# Designing a minibinder against beta-phosphoglucomutase

The target is beta-phosphoglucomutase from the Terrabacteria group.

Target sequence: MPRIEAFIFDLDGVITDTAEYHYLAWKQLADEEGYPFTREDNEQLRGVSRRESLNRLLKGAPIAEEKAQEYMERKNQYYKHYLNEITPANALPNVPEFLRAARLAGVKLGIGSASKNAVDVLQRLQLMDAFDAVGDGYSVVNAKPAPDLFIWVAGRLGVNPSHAVVFEDAEAGIDAALQGGFWTVGVGAEHNVYRAHLKAPNGLAELDVISLMQHFQAL

Starting binder: SVSFSGFTREELITRLENAIKTVQRMIQSVEEAQKQGNDTESIRELRRNLLRILKYLQEELQELQ

All structures and effects here come from comparing predicted complexes, not from measurements.

## Helix 2 beside the target's G155

The first trial is L50K, at a helix 2 leucine that only grazes target I151 and G155. The calculation strongly disfavors it, and the binder has no reliable placement. A charged lysine is probably hard to accommodate beside this nonpolar patch.

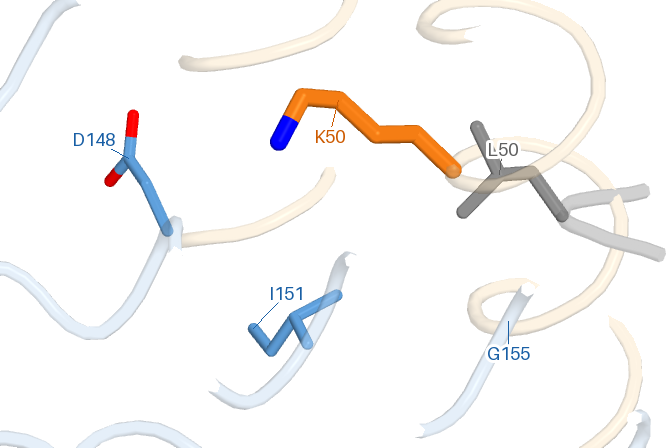
L50K near target D148, I151 and G155, with the old side chain gray, the new one orange and target residues blue. Only one of the repeated predictions is pictured each time, with dashes for its possible hydrogen bonds; the text goes by what most predictions agree on, which may be fewer bonds.

L46I changes a leucine resting against target W152, G155 and R156. Computed binding goes down, and the binding mode becomes uncertain. Both residues are equally large and hydrophobic, so branching nearer the backbone may spoil the fit.

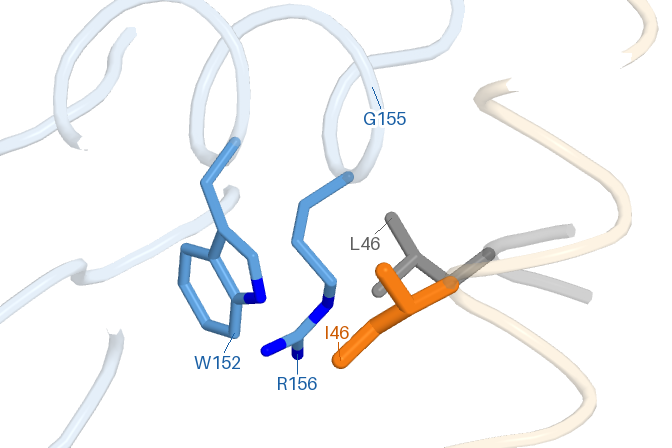
L46I with target W152, G155 and R156.

Next comes F4Q/N49D. F4, in the N-terminal loop, lies against target W183, while N49 contacts target G155 and G158 and hydrogen bonds to the G155 backbone. The modelled interaction gets stronger, and this becomes the parent.

The binder shifts. Q4 only brushes target L219, while D49 stays against G155 and forms a salt bridge with target R156. Binder E45 also pairs with that arginine, and binder R52 now bonds to the G155 backbone. Binder T22 loses target D148, M26 loses target W152, and S42 loses its backbone bond to R156. Charge pairing is a plausible benefit, but neither mutation is tested alone.

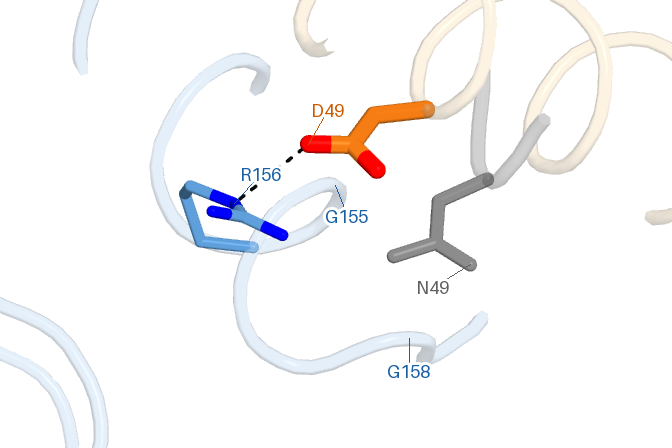
N49D with target G155, R156 and G158.

## Helix 1 and the N-terminal loop

R15H replaces a helix 1 arginine that lies against target W183 and hydrogen bonds to the target's G181 backbone. It ranks far worse than the parent. Histidine touches G181 and W183 and bonds to target H197, and binder V2 picks up target L198, but the G181 backbone bond is gone. That bond may need arginine's reach.

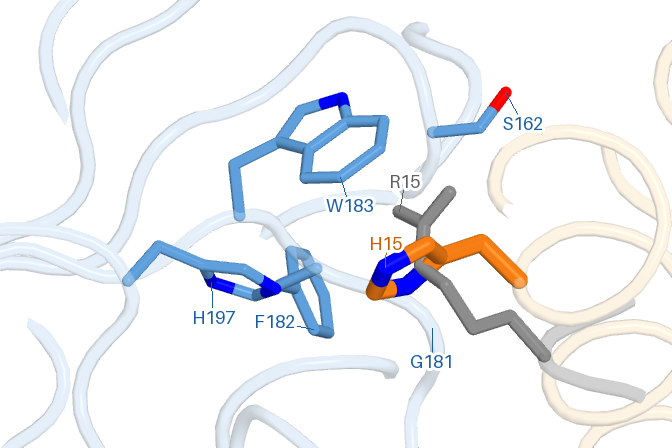
R15H with target S162, G181, F182, W183 and H197.

With S3L, the mutation falls on a loop serine that skims target L219. Computed binding is essentially unchanged, so the parent stays. Leucine finds no lasting contact, suggesting this position contributes little.

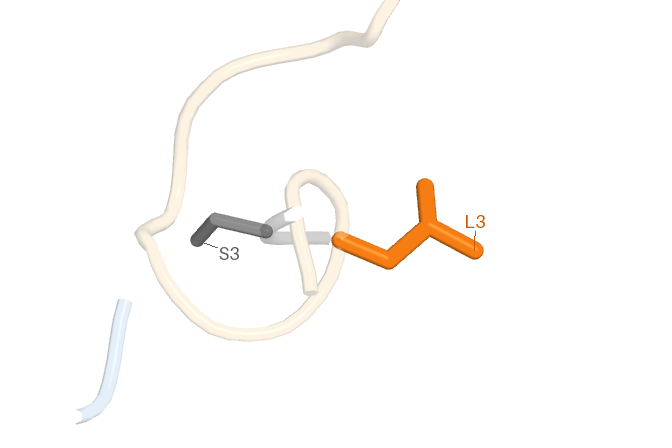
S3L, with the old binder overlaid on the new pose and no target residue close enough to draw.

## Both helices around the target's I151 and P161

V23M/R52L alters a helix 1 valine touching target I151 and the helix 2 arginine bonded to the target's G155 backbone. The pair is expected to reduce affinity sharply. M23 still meets I151, but L52 has no persistent partner. Binder E45 also loses its packing against target R156, and binder I53 loses target A154 and G155. Leucine cannot replace arginine's hydrogen bond, though the bulkier methionine could equally be responsible.

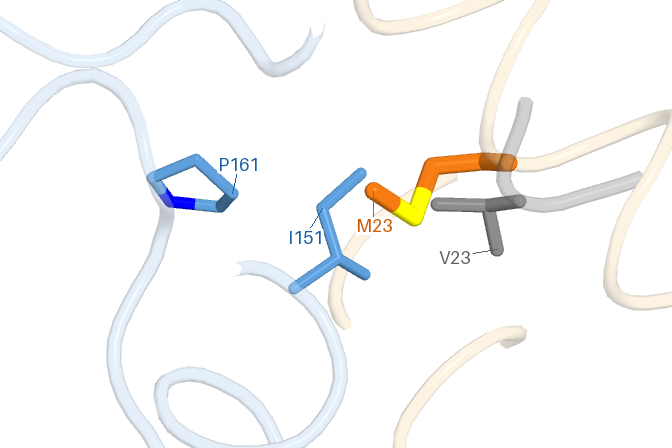
V23M with target I151 and P161.

L57F enlarges a helix 2 leucine that sits against target P161. The modelled interaction gets weaker. The ring contacts target I151 instead, perhaps because it is too large for the space beside the proline.

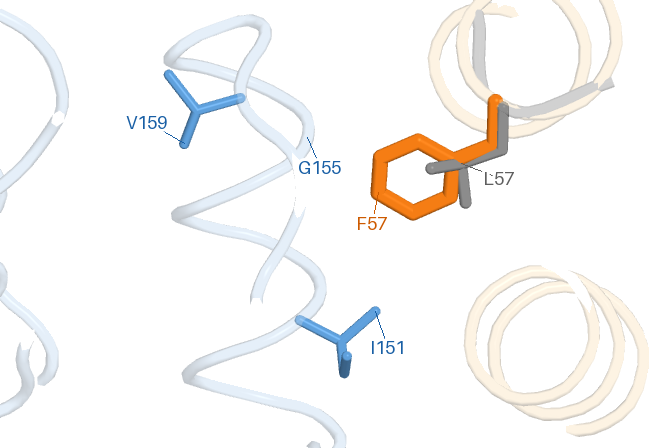
L57F near target I151, G155 and V159, with the old binder overlaid on the new pose.

In helix 1, L16Y replaces a leucine with only a glancing contact to target S162. Computed binding falls steeply, and no dependable pose emerges. So marginal a contact explains little, but tyrosine might crowd the interface or the binder's own core.

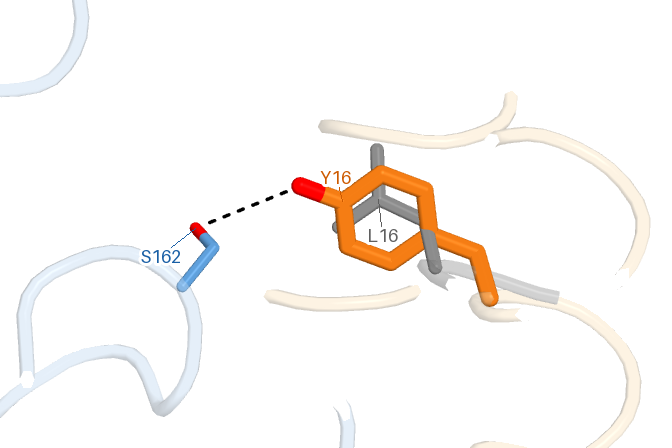
L16Y beside target S162.

I53T changes the helix 2 isoleucine covering target A154, G155 and P161. This ranks worse. Threonine keeps only P161, so the smaller, more polar side chain probably fills this hydrophobic spot less well.

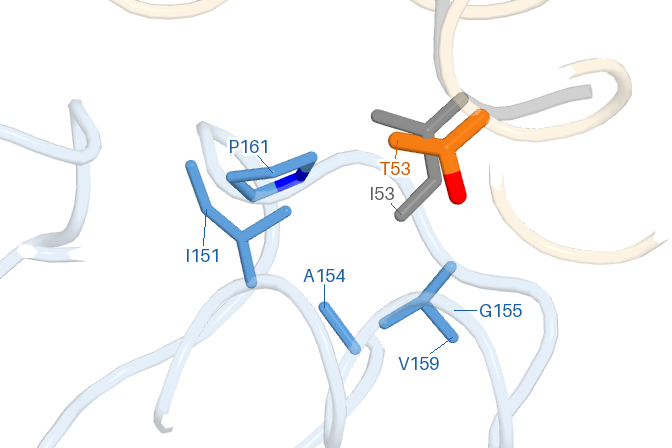
I53T with target I151, A154, G155, V159 and P161.

## Along helix 1

R15N returns to the arginine that engages target W183 and the G181 backbone. It is disfavored by the calculation. Asparagine holds no stable target contact, and binder E45 stops leaning on target R156. As with histidine, a shorter side chain seems unable to do arginine's job.

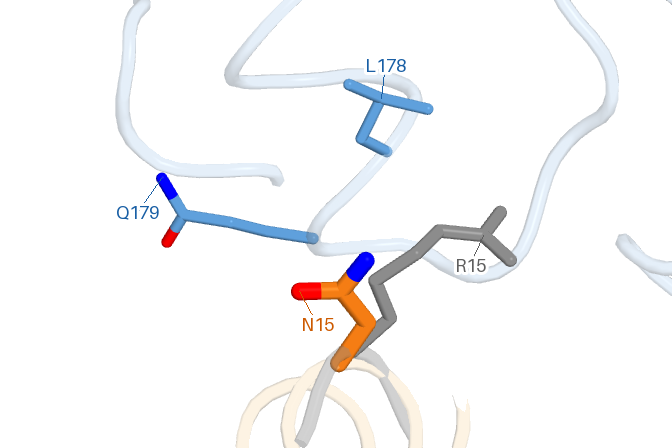
R15N near target L178 and Q179, with the old binder overlaid on the new pose.

N18A trims an asparagine that lightly touches target Q179. The mutation is expected to reduce affinity. Alanine makes the same faint contact, so the contacts leave this drop unexplained.

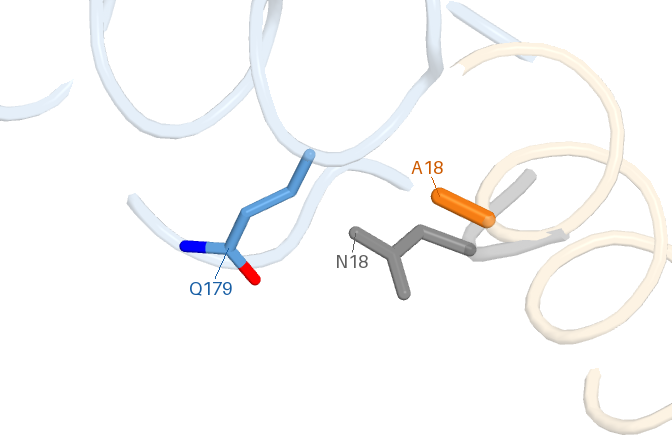
N18A beside target Q179.

S1L/M26A combines the N-terminal serine, which has no regular target partner, with a helix 1 methionine lying across target D148 and I151. The modelled interaction gets much weaker, and the prediction cannot place the binder with confidence. Losing methionine's bulk is the likelier cause, although the trial does not separate the mutations.

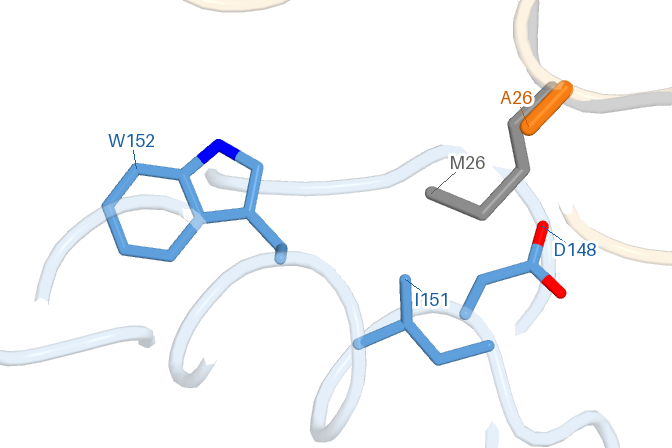
M26A near target D148, I151 and W152, with the variant overlaid on the parent's pose.

## Helix 2 along the target's A154 to H163

E60R reverses the charge of a glutamate that hydrogen bonds to target N160 and S162. Computed binding goes down sharply, with no trustworthy pose. Glutamate accepts hydrogen bonds whereas arginine donates them, which likely mismatches this polar loop. The target's nearby R3 could add repulsion.

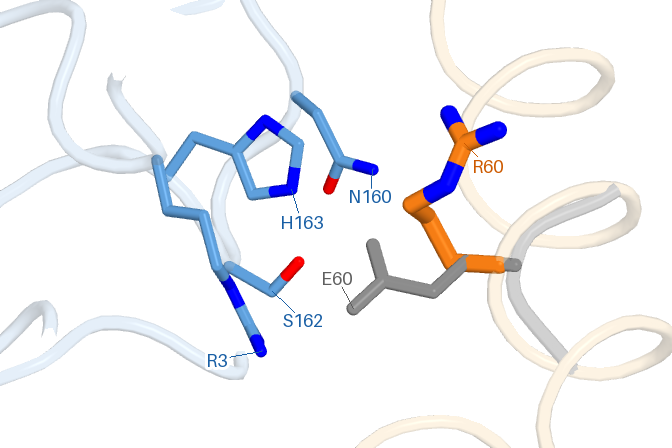
E60R near target R3, N160, S162 and H163, with the variant overlaid on the parent's pose.

E45Q removes the charge from a glutamate that lies along target R156 and forms a salt bridge with it. The calculation favors the mutation, and it joins the parent. Glutamine keeps the packing without the salt bridge. Elsewhere, binder R15 gains contact with target S162, including a backbone hydrogen bond, while binder L57 leaves target P161. Binder D49 already pairs with R156, so a second acid may be unnecessary, and the gain could come from the adjustment around R15.

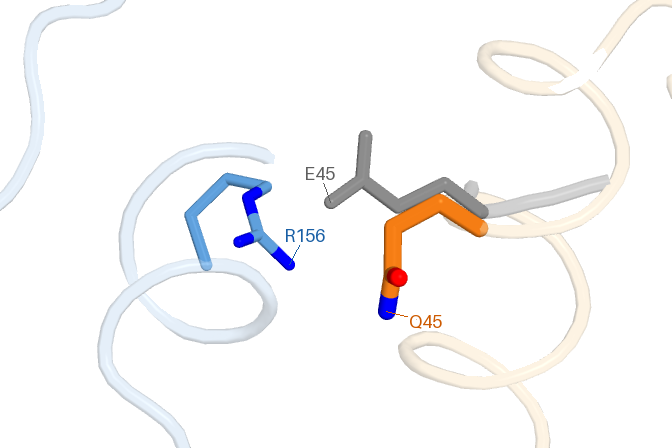
E45Q beside target R156.

I53L swaps the isoleucine over target A154, G155 and P161 for its isomer. It ranks far worse, and the binder's position becomes uncertain. Threonine keeps the branching and leucine keeps the hydrophobic bulk, so their results together suggest this spot needs both.

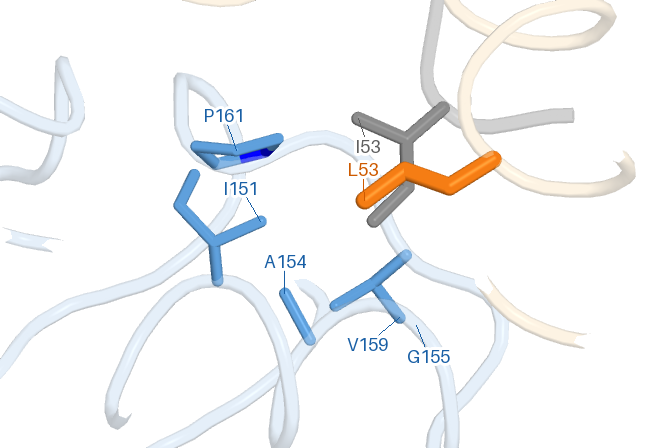
I53L with target I151, A154, G155, V159 and P161.

Y56W changes a tyrosine resting on target V159 and N160. It is expected to enhance affinity and is carried forward. Tryptophan retains those contacts and extends to target G158. Its broader ring probably covers more of the loop, where glycine leaves the backbone accessible.

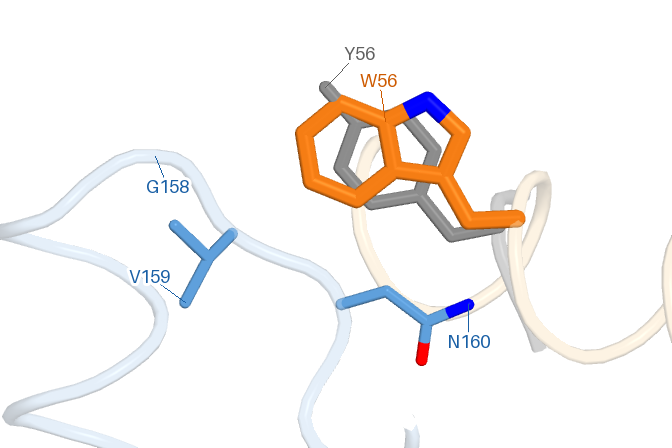
Y56W with target G158, V159 and N160.

## The N-terminal loop and the target's D148 patch

S3N revisits the loop serine, which has no consistent target contact in the current parent. The ranking stays about the same, and serine is kept. Asparagine makes no lasting contact either, again suggesting a tolerant position.

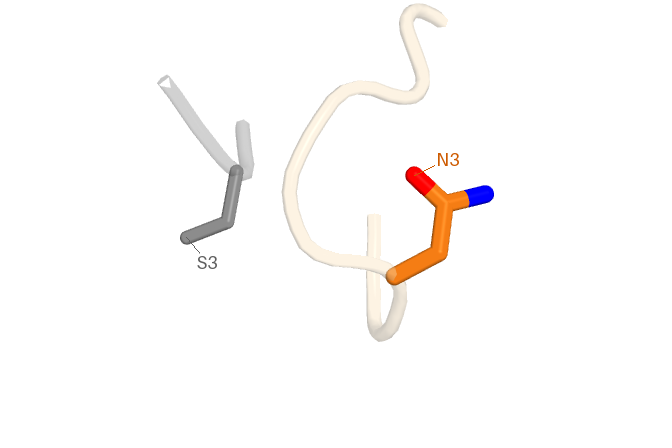
S3N, with the old binder overlaid on the new pose and no target residue close enough to draw.

M26L replaces the methionine against target D148 and I151. Computed binding holds level, so the parent is unchanged. Leucine keeps both partners, though binder V23 loses I151. Another sizeable hydrophobic residue apparently serves about as well here.

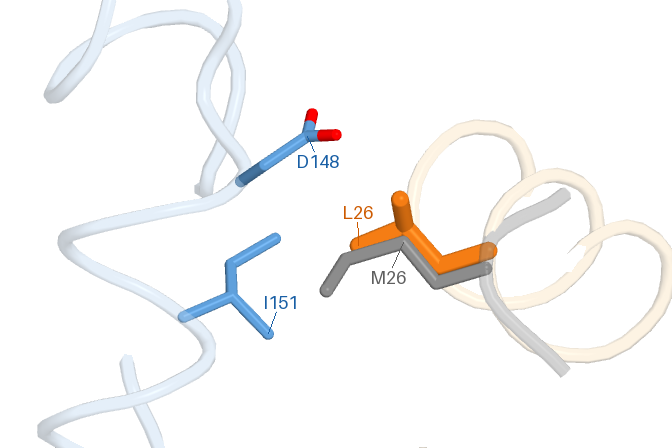
M26L with target D148 and I151.

## What the predictions favor on this target

The best design carries F4Q/N49D/E45Q/Y56W. It ranks far better than the start, and its interface is predicted with confidence.

Final binder: SVSQSGFTREELITRLENAIKTVQRMIQSVEEAQKQGNDTESIRQLRRDLLRILKWLQEELQELQ

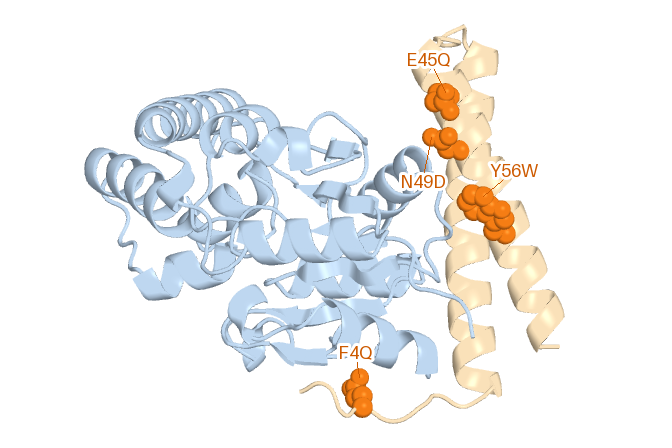
The final complex, with the target pale blue, the binder pale orange and side chains that differ from the start as orange spheres.

At the center, the predictions favor closely fitted hydrophobic side chains: binder L46 against target W152, I53 against target A154 and P161, and methionine or leucine at 26 against target D148 and I151. Binder T22 and V23 also cover I151, and leucine is preferred at 16, 50 and 57.

Around that center, they favor a long arginine at binder position 15 for the target's S162 and G181 backbones, tryptophan at 56 over target G158 to N160, and glutamate at 60 for target N160, S162 and H163. Target R156 is best served by binder D49 with a neutral Q45, though D49 is never tested alone. Binder R25, paired with target D148, and F7, against target W183, H197 and L219, also contribute contacts but are never varied. Binder position 3 appears permissive.

The changes to avoid are positive charge at binder positions 50 and 60, aromatic bulk at 16 and 57, shorter residues at 15, alanine at 18, and threonine at 53. Even swapping leucine and isoleucine at 46 or 53 lowers computed binding, so shape seems to matter there as well as hydrophobicity.